The most distinctive residue at this binding site is a tryptophan, set on a short loop between two helices and ringed by acidic neighbours. It belongs to a putative DNA-binding protein from Synergistota, and the chain shown may be one domain of a longer protein. The binder is a nanobody, a single antibody domain that makes contact mainly through three loops, CDR1, CDR2 and CDR3.

Target sequence: MASHETLESRVRRGRLYDLYRMVLTEKQRQAYELHDLEDWSLSEVARTLEVSRQGAHDLVLRARERLDTLEGQLGVEGRERARRVRHGAMRGLLESFRSSLPEAFAAEMDRLLGEEDEDSEEGSGESGTARPFEMDLKEDRHV

Starting binder sequence: QVQLQESGGGLVQAGGSLRLSCAASGNISSIYAIGWYRQAPGKEREFVAAIFRLGGTVYADSVKGRFTISRDNAKNTVYLQMNSLKPEDTAVYYCASRGQSYWGQGTQVTVSS

Predicted complex (target, then binder):
Amino acid sequence: MASHETLESRVRRGRLYDLYRMVLTEKQRQAYELHDLEDWSLSEVARTLEVSRQGAHDLVLRARERLDTLEGQLGVEGRERARRVRHGAMRGLLESFRSSLPEAFAAEMDRLLGEEDEDSEEGSGESGTARPFEMDLKEDRHV
Amino acid sequence: QVQLQESGGGLVQAGGSLRLSCAASGNISSIYAIGWYRQAPGKEREFVAAIFRLGGTVYADSVKGRFTISRDNAKNTVYLQMNSLKPEDTAVYYCASRGQSYWGQGTQVTVSS
Repeated sequence: MASHETLESRVRRGRLYDLYRMVLTEKQRQAYELHDLEDWSLSEVARTLEVSRQGAHDLVLRARERLDTLEGQLGVEGRERARRVRHGAMRGLLESFRSSLPEAFAAEMDRLLGEEDEDSEEGSGESGTARPFEMDLKEDRHV
Repeated sequence: QVQLQESGGGLVQAGGSLRLSCAASGNISSIYAIGWYRQAPGKEREFVAAIFRLGGTVYADSVKGRFTISRDNAKNTVYLQMNSLKPEDTAVYYCASRGQSYWGQGTQVTVSS
């Protein structure tokens, strides 16, 4: 039966995956993408990847565990979310008090908040993933 | 919202080739996997091939070695190259992202014996 998954939960799973997929094997990545991100059944994943249904289930479970473990250790997704929340709050305050603020202060805040908007867009839609570096293994290379 | 549009179907003799295209209206690299499916008259829709955002590919057994899926991010398009076509490949072919519920309208492929 389909989970009680929300759009927010699916988006979060995609974010965790994009951040940490380099720690997964190719089969774990494929199973996770098909099942958790593309909503394929375990039977369909198993048939397509030529593994048993339990094998497909194990691939997905291990992928989830590895992603969760790394997020527990590094907290990158959580920090990015907190940054987005804080940025939104700051923008809200600026807009609420704009007419009471010195024009130069508001303009500088607009500039600084505009910088964060560019950084934030990189993490949300992966639109125009400008570089293949999301696939790169830079973090693996320092071993 | 991303929309998917198939093209390239047609009538071909057995042993021939066709290339199907799946053009996306939005950024195709935001989709984790795009698949091709087919449905013959009176049959259920079946999986044909998929390509992952990161480049990996998977195929149904019935098409391995004959079909190749590929992606061109600059053209925002996924392709299905179909070689050594058989009458059993006759179907309406669809491209889709199931996770985002994006499905194309379908393109007819007919392979004559």

Numbering runs sequentially along each chain, so it may differ from standard antibody schemes. The tryptophan is W40 of the target. In the starting model, the binder's F47 and R98 pack against it, and R98 also forms a salt bridge with the target's E44. Nearby, the backbones of the binder's A33, R98 and G99 all hydrogen-bond to the target's E38, while binder R53 pairs with target D18. All structures and outcomes here are computed by a structure prediction model; none has been tested by experiment. "The parent sequence" means the best design so far, and each trial is judged against it.

Determine whether the A50I variant, altered in CDR2, retains, exceeds or falls short of the predicted binding of the parent sequence. It exceeds it, by prediction, and I50 is carried forward. A50 has no steady contact with the target, whereas I50 packs on the target's L34. The larger nonpolar side chain probably fills space that alanine leaves empty. The gain comes even though A33 loses its backbone hydrogen bond to E38.

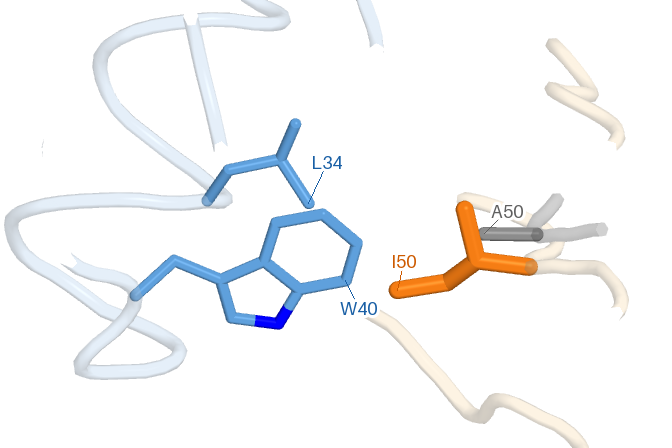
A50I, with the old side chain in gray, the new one in orange and target residues L34 and W40 in blue. Only one of the repeated predictions is pictured each time, with dashes for its possible hydrogen bonds; a bond that most other predictions lack is treated as absent in the text.

Is the V58F variant, also altered in CDR2, a weaker or stronger partner for the target? Stronger, it appears from the model, and F58 joins the parent sequence. V58 packs only on the target's T48. F58 keeps that contact and adds Q30, L34 and L49, while the whole pose shifts. A likely reason is size: the broad aromatic ring can cover several residues at once.

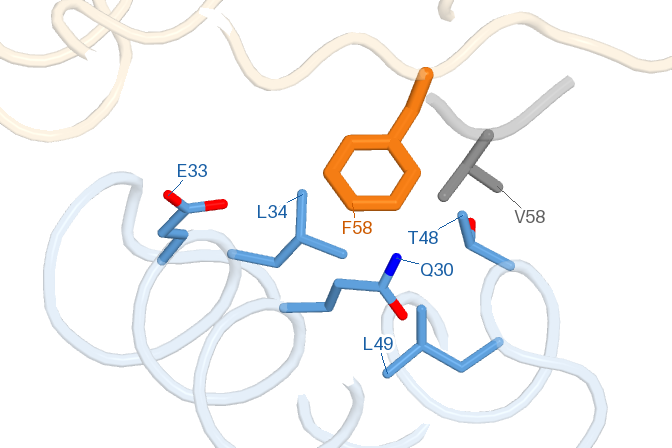
V58F, shown with target residues Q30, E33, L34, T48 and L49.

Rate A33Y+L54D, one swap in CDR1 and one in CDR2, as a modification to the binder's binding. Harmful, most likely, and by a large margin; the parent sequence stands. Before the swaps, A33 lightly touches the target's E38 and L54 packs on its R21. Afterwards the model can't place either new side chain with confidence, so there are no new contacts to interpret. Tyrosine's bulk may be too much for the small space at 33. An acid at 54 might have been expected to suit R21, but this trial can't say which swap does the damage.

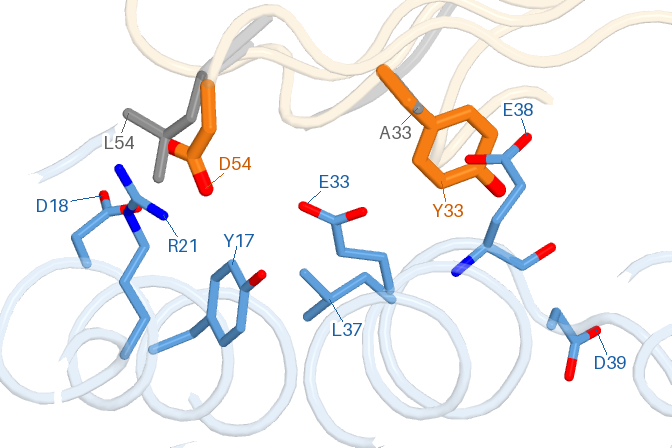
A33Y and L54D, laid onto the earlier design's pose, with target residues Y17, D18, R21, E33, L37, E38 and D39.

I'm sorry to bother you, but could you say whether Y32L+F52I, in CDR1 and CDR2, is a favourable change for binding the target? Yes, favourable, according to the prediction, and both swaps are kept. Y32 packs on the target's G14, and L32 gives that up without finding a steady replacement. F52 packs on E33, L34 and E38; I52 settles on Q30 and E33 instead. As the pose shifts, I50 packs on both L34 and W40, and A33 packs on E38. Perhaps the smaller side chains let the neighbouring loop residues sit closer, but the two swaps come together and their shares can't be separated.

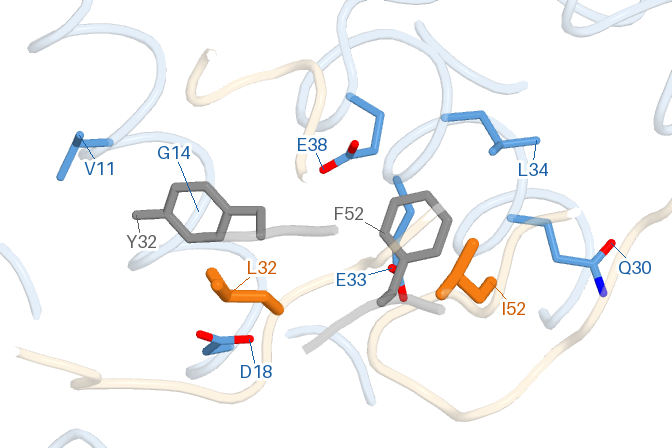
Y32L and F52I, shown with target residues V11, G14, D18, Q30, E33, L34 and E38.

True or false: relative to the parent sequence, A33K+S97G, in CDR1 and CDR3, would favor binding to the target. False; it would disfavor binding, and the predicted loss is large, so neither swap is kept. A33 packs on the target's E38, and S97 only grazes it. Neither K33 nor G97 is placed confidently. Lysine carries the charge that should attract E38, yet that doesn't rescue the pair. The long side chain may simply be too big for position 33, though the contribution of S97G remains unknown.

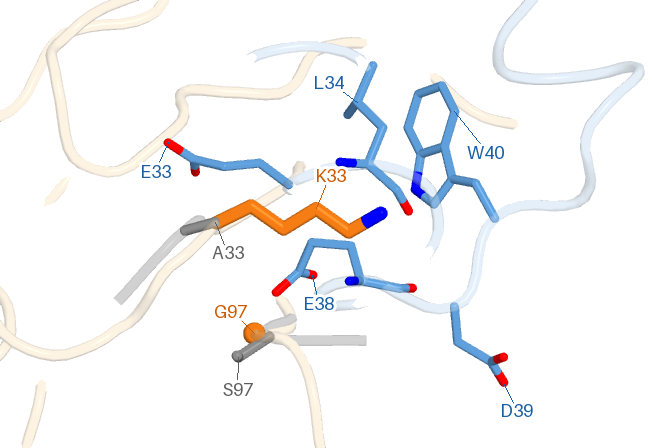
A33K and S97G, laid onto the earlier design's pose, with target residues E33, L34, E38, D39 and W40.

Determine whether the L54R variant, a single swap in CDR2, retains, exceeds or falls short of the predicted binding of the parent sequence. It falls far short in the model, and L54 stays. L54 packs on the target's R21 and R29, and its backbone hydrogen-bonds to E33. With arginine there, the model offers no pose worth trusting. Like charge is the probable trouble, since R54 would bring a third positive group towards two arginines.

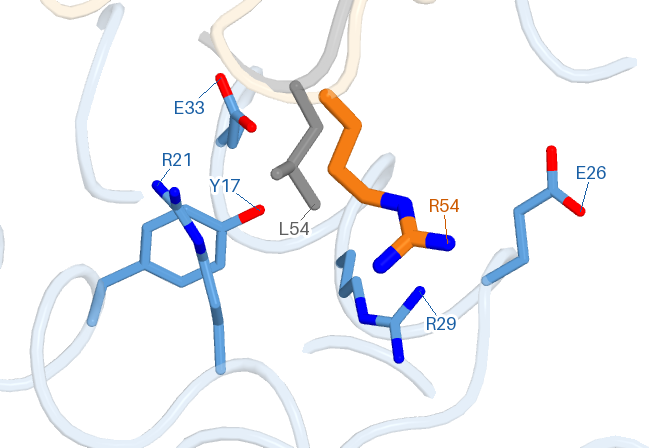
L54R, laid onto the earlier design's pose, with target residues Y17, R21, E26, R29 and E33.

Is the S29T+L54V variant, altered in CDR1 and CDR2, a weaker or stronger partner for the target? Stronger, it appears from the prediction, and both swaps enter the parent sequence. S29 brushes the target's E121, and T29 makes no steady contact. V54 still packs on R21 and keeps its backbone hydrogen bond to E33, but drops the packing on R29. The contacts therefore don't explain the improvement, and this trial alone can't divide the credit.

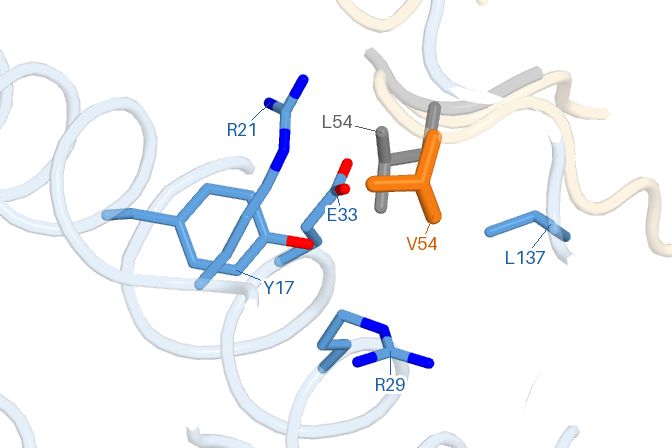
L54V, shown with target residues Y17, R21, R29, E33 and L137.

Rate T29S, which returns one CDR1 position to its starting residue, as a modification to the binder's binding. Neutral, most likely, so T29 remains. Neither side chain makes a steady contact with the target, which fits the absence of any clear effect. The result also sheds light on the previous trial: with V54 in place, serine and threonine are predicted to perform about equally, so the earlier gain more probably comes from L54V.

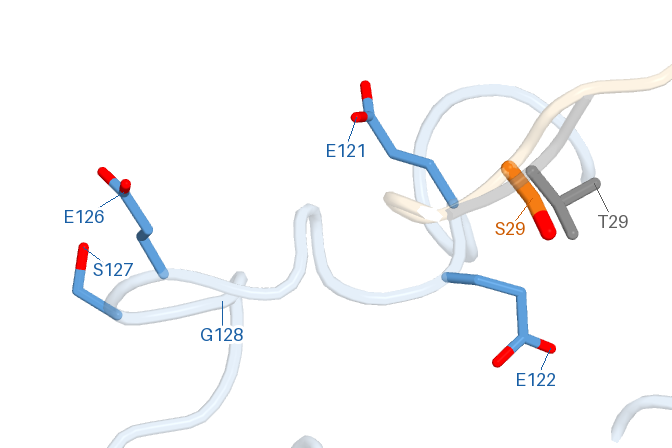
T29S, shown with target residues E121, E122, E126, S127 and G128.

I'm sorry to bother you again, but could you say whether I28L, in CDR1, is a favourable change for binding the target? Neutral, neither favourable nor harmful as far as the model can tell, and I28 is retained. Both residues lack steady contact with the target. They are also alike in size and greasiness, so the swap probably changes little that the target could sense.

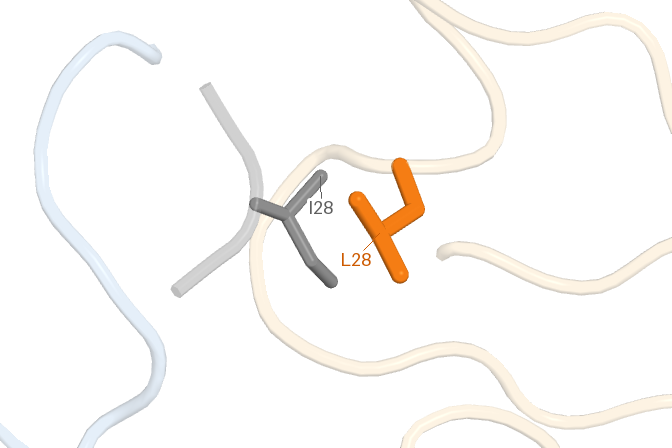
I28L, with the old binder laid onto the new pose and no target residue close enough to be drawn.

True or false: relative to the parent sequence, I50M+I52P, both in CDR2, would favor binding to the target. False; it would disfavor binding, with a large predicted drop, and both isoleucines stay. I50 packs on the target's L34 and W40, while M50 holds L34 but exchanges W40 for E38. I52 packs on Q30 and E33, while P52 only skims E33. F58 gains a contact with L34, which evidently doesn't compensate. Losing nonpolar cover over W40 and side-chain packing at 52 may both matter, but the trial doesn't separate them.

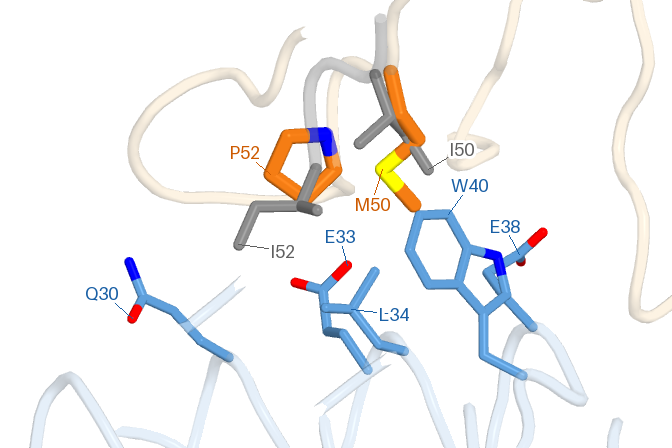
I50M and I52P, shown with target residues Q30, E33, L34, E38 and W40.

Determine whether the R53Y variant, in CDR2, retains, exceeds or falls short of the predicted binding of the parent sequence. It falls far short, on the model's evidence, and R53 is kept. R53 forms a salt bridge with the target's D18, packs on Y17, E33 and L37, and makes a backbone hydrogen bond to E33. Y53 keeps only that backbone bond, turning instead to pack on and hydrogen-bond with R21. The pose moves too, and V54 loses its packing on R21. The likeliest cause is charge: tyrosine is neutral and can't replace the salt bridge.

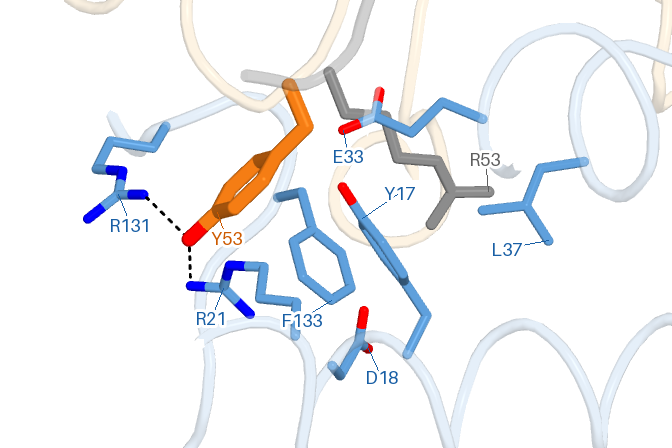
R53Y, shown with target residues Y17, D18, R21, E33, L37, R131 and F133.

Is the G99H variant, altered in CDR3, a weaker or stronger partner for the target? Much weaker, it appears from the prediction, and G99 stays. The backbone of G99 hydrogen-bonds to the target's R10 and E38. H99 loses both bonds, although its ring packs on R10, L37 and E38. The shifted pose also costs R98 its hydrogen bonds to E38 and to the backbone of D39, and I50 its packing on L34. Histidine's bulk probably prevents the close backbone approach that glycine allows.

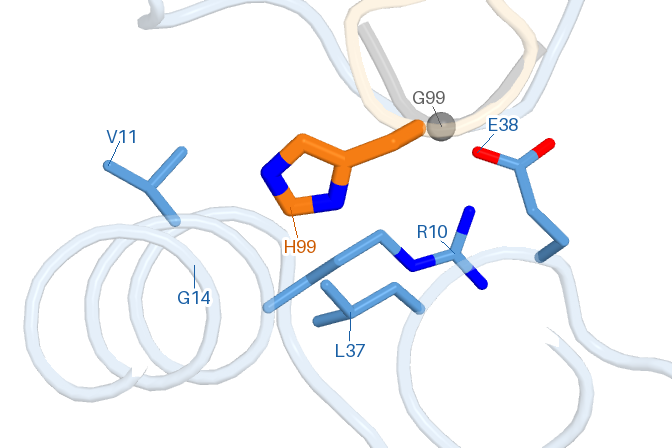
G99H, with the old binder laid onto the new pose and target residues R10, V11, G14, L37 and E38.

Rate S97K, a single CDR3 swap, as a modification to the binder's binding. Harmful, most likely, and severely so; S97 is kept. S97 makes only slight contact with the target's E38, and the model can't settle on a position for K97. Opposite charges might suggest an attraction to E38, but none is realised here. Lysine's length may be the difficulty, though without a dependable pose that remains a guess.

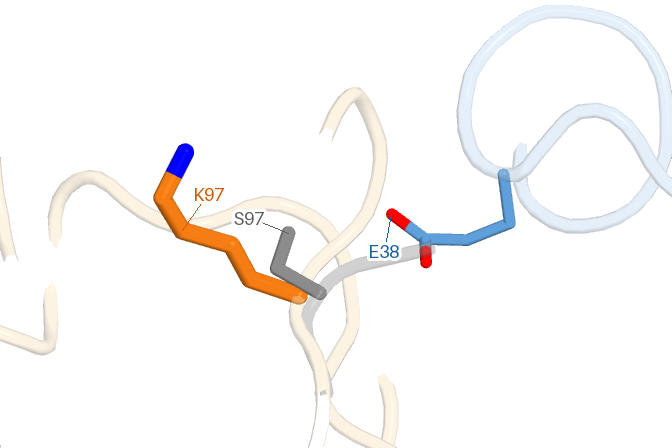
S97K, laid onto the earlier design's pose, with target residue E38.

I'm sorry to trouble you, but could you say whether N27R, in CDR1, is a favourable change for binding the target? Neutral, neither favourable nor harmful in the model, and N27 remains. Neither asparagine nor arginine makes a steady contact. An added positive charge probably counts for little when it has no settled partner.

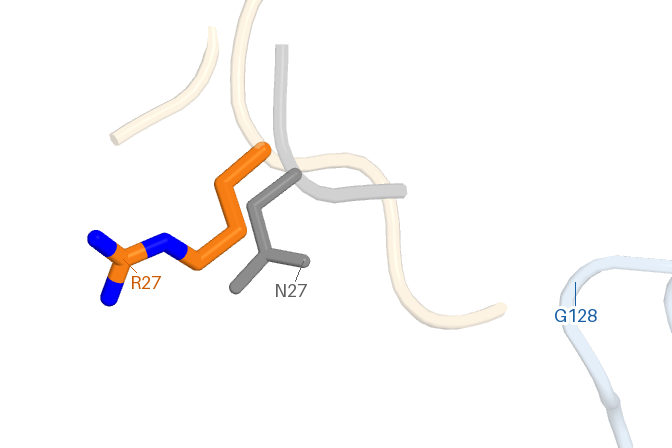
N27R, shown with target residue G128.

True or false: relative to the parent sequence, T29H, in CDR1, would favor binding to the target. False; binding would be about unaffected, by prediction, and T29 stays. T29 has no steady contact. H29 brushes the target's E122, G123, S124 and G125 as the pose shifts. Such glancing touches are probably too slight to help.

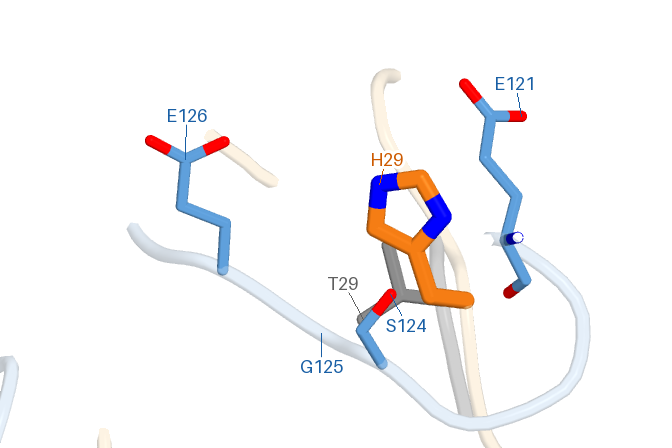
T29H, with the old binder laid onto the new pose and target residues E121, S124, G125 and E126.

The best design overall is therefore the parent sequence as it stands after S29T+L54V. It carries S29T, Y32L, A50I, F52I, L54V and V58F, and is predicted to be far better than the starting binder.

Final binder sequence: QVQLQESGGGLVQAGGSLRLSCAASGNITSILAIGWYRQAPGKEREFVAIIIRVGGTFYADSVKGRFTISRDNAKNTVYLQMNSLKPEDTAVYYCASRGQSYWGQGTQVTVSS

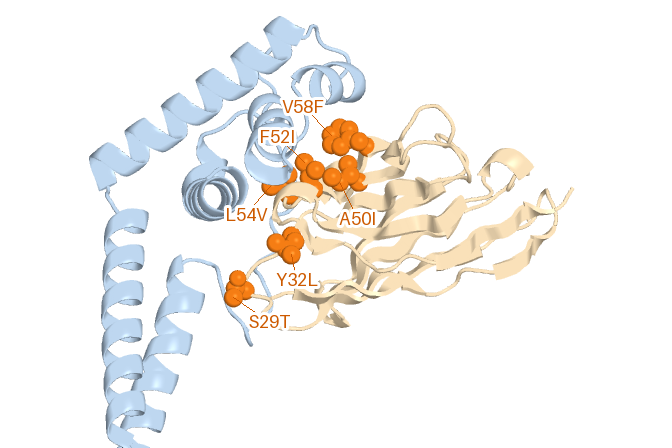
The whole final complex, with the target in pale blue, the binder in pale orange and the side chains that differ from the start as orange spheres.

What does this target want from a binder? The predictions favor a nonpolar CDR2 surface beside a few well-placed polar anchors. Position 50 suits isoleucine, which packs on the target's L34 and W40, and position 58 suits phenylalanine, which reaches Q30, T48 and L49. Isoleucine also serves well at 52, although it arrives together with Y32L, and the failure of proline there is tangled with I50M. At 54 a modest nonpolar side chain such as valine is favored; arginine, facing R21 and R29, is best avoided.

The polar anchors need more care. R53 should keep its positive charge for D18. In CDR3, G99 should stay small so that its backbone can reach R10 and E38. R98 links E38, D39, W40 and E44 in the final model, so it looks worth keeping, though no trial alters it. Lysine at 97 is predicted to be costly, and bulky residues at 33 look risky, though both were tried there only alongside another swap. E38's negative charge is thus no invitation to place a lysine nearby. Positions 27, 28 and 29 tolerate the swaps tried, offering little predicted gain or loss.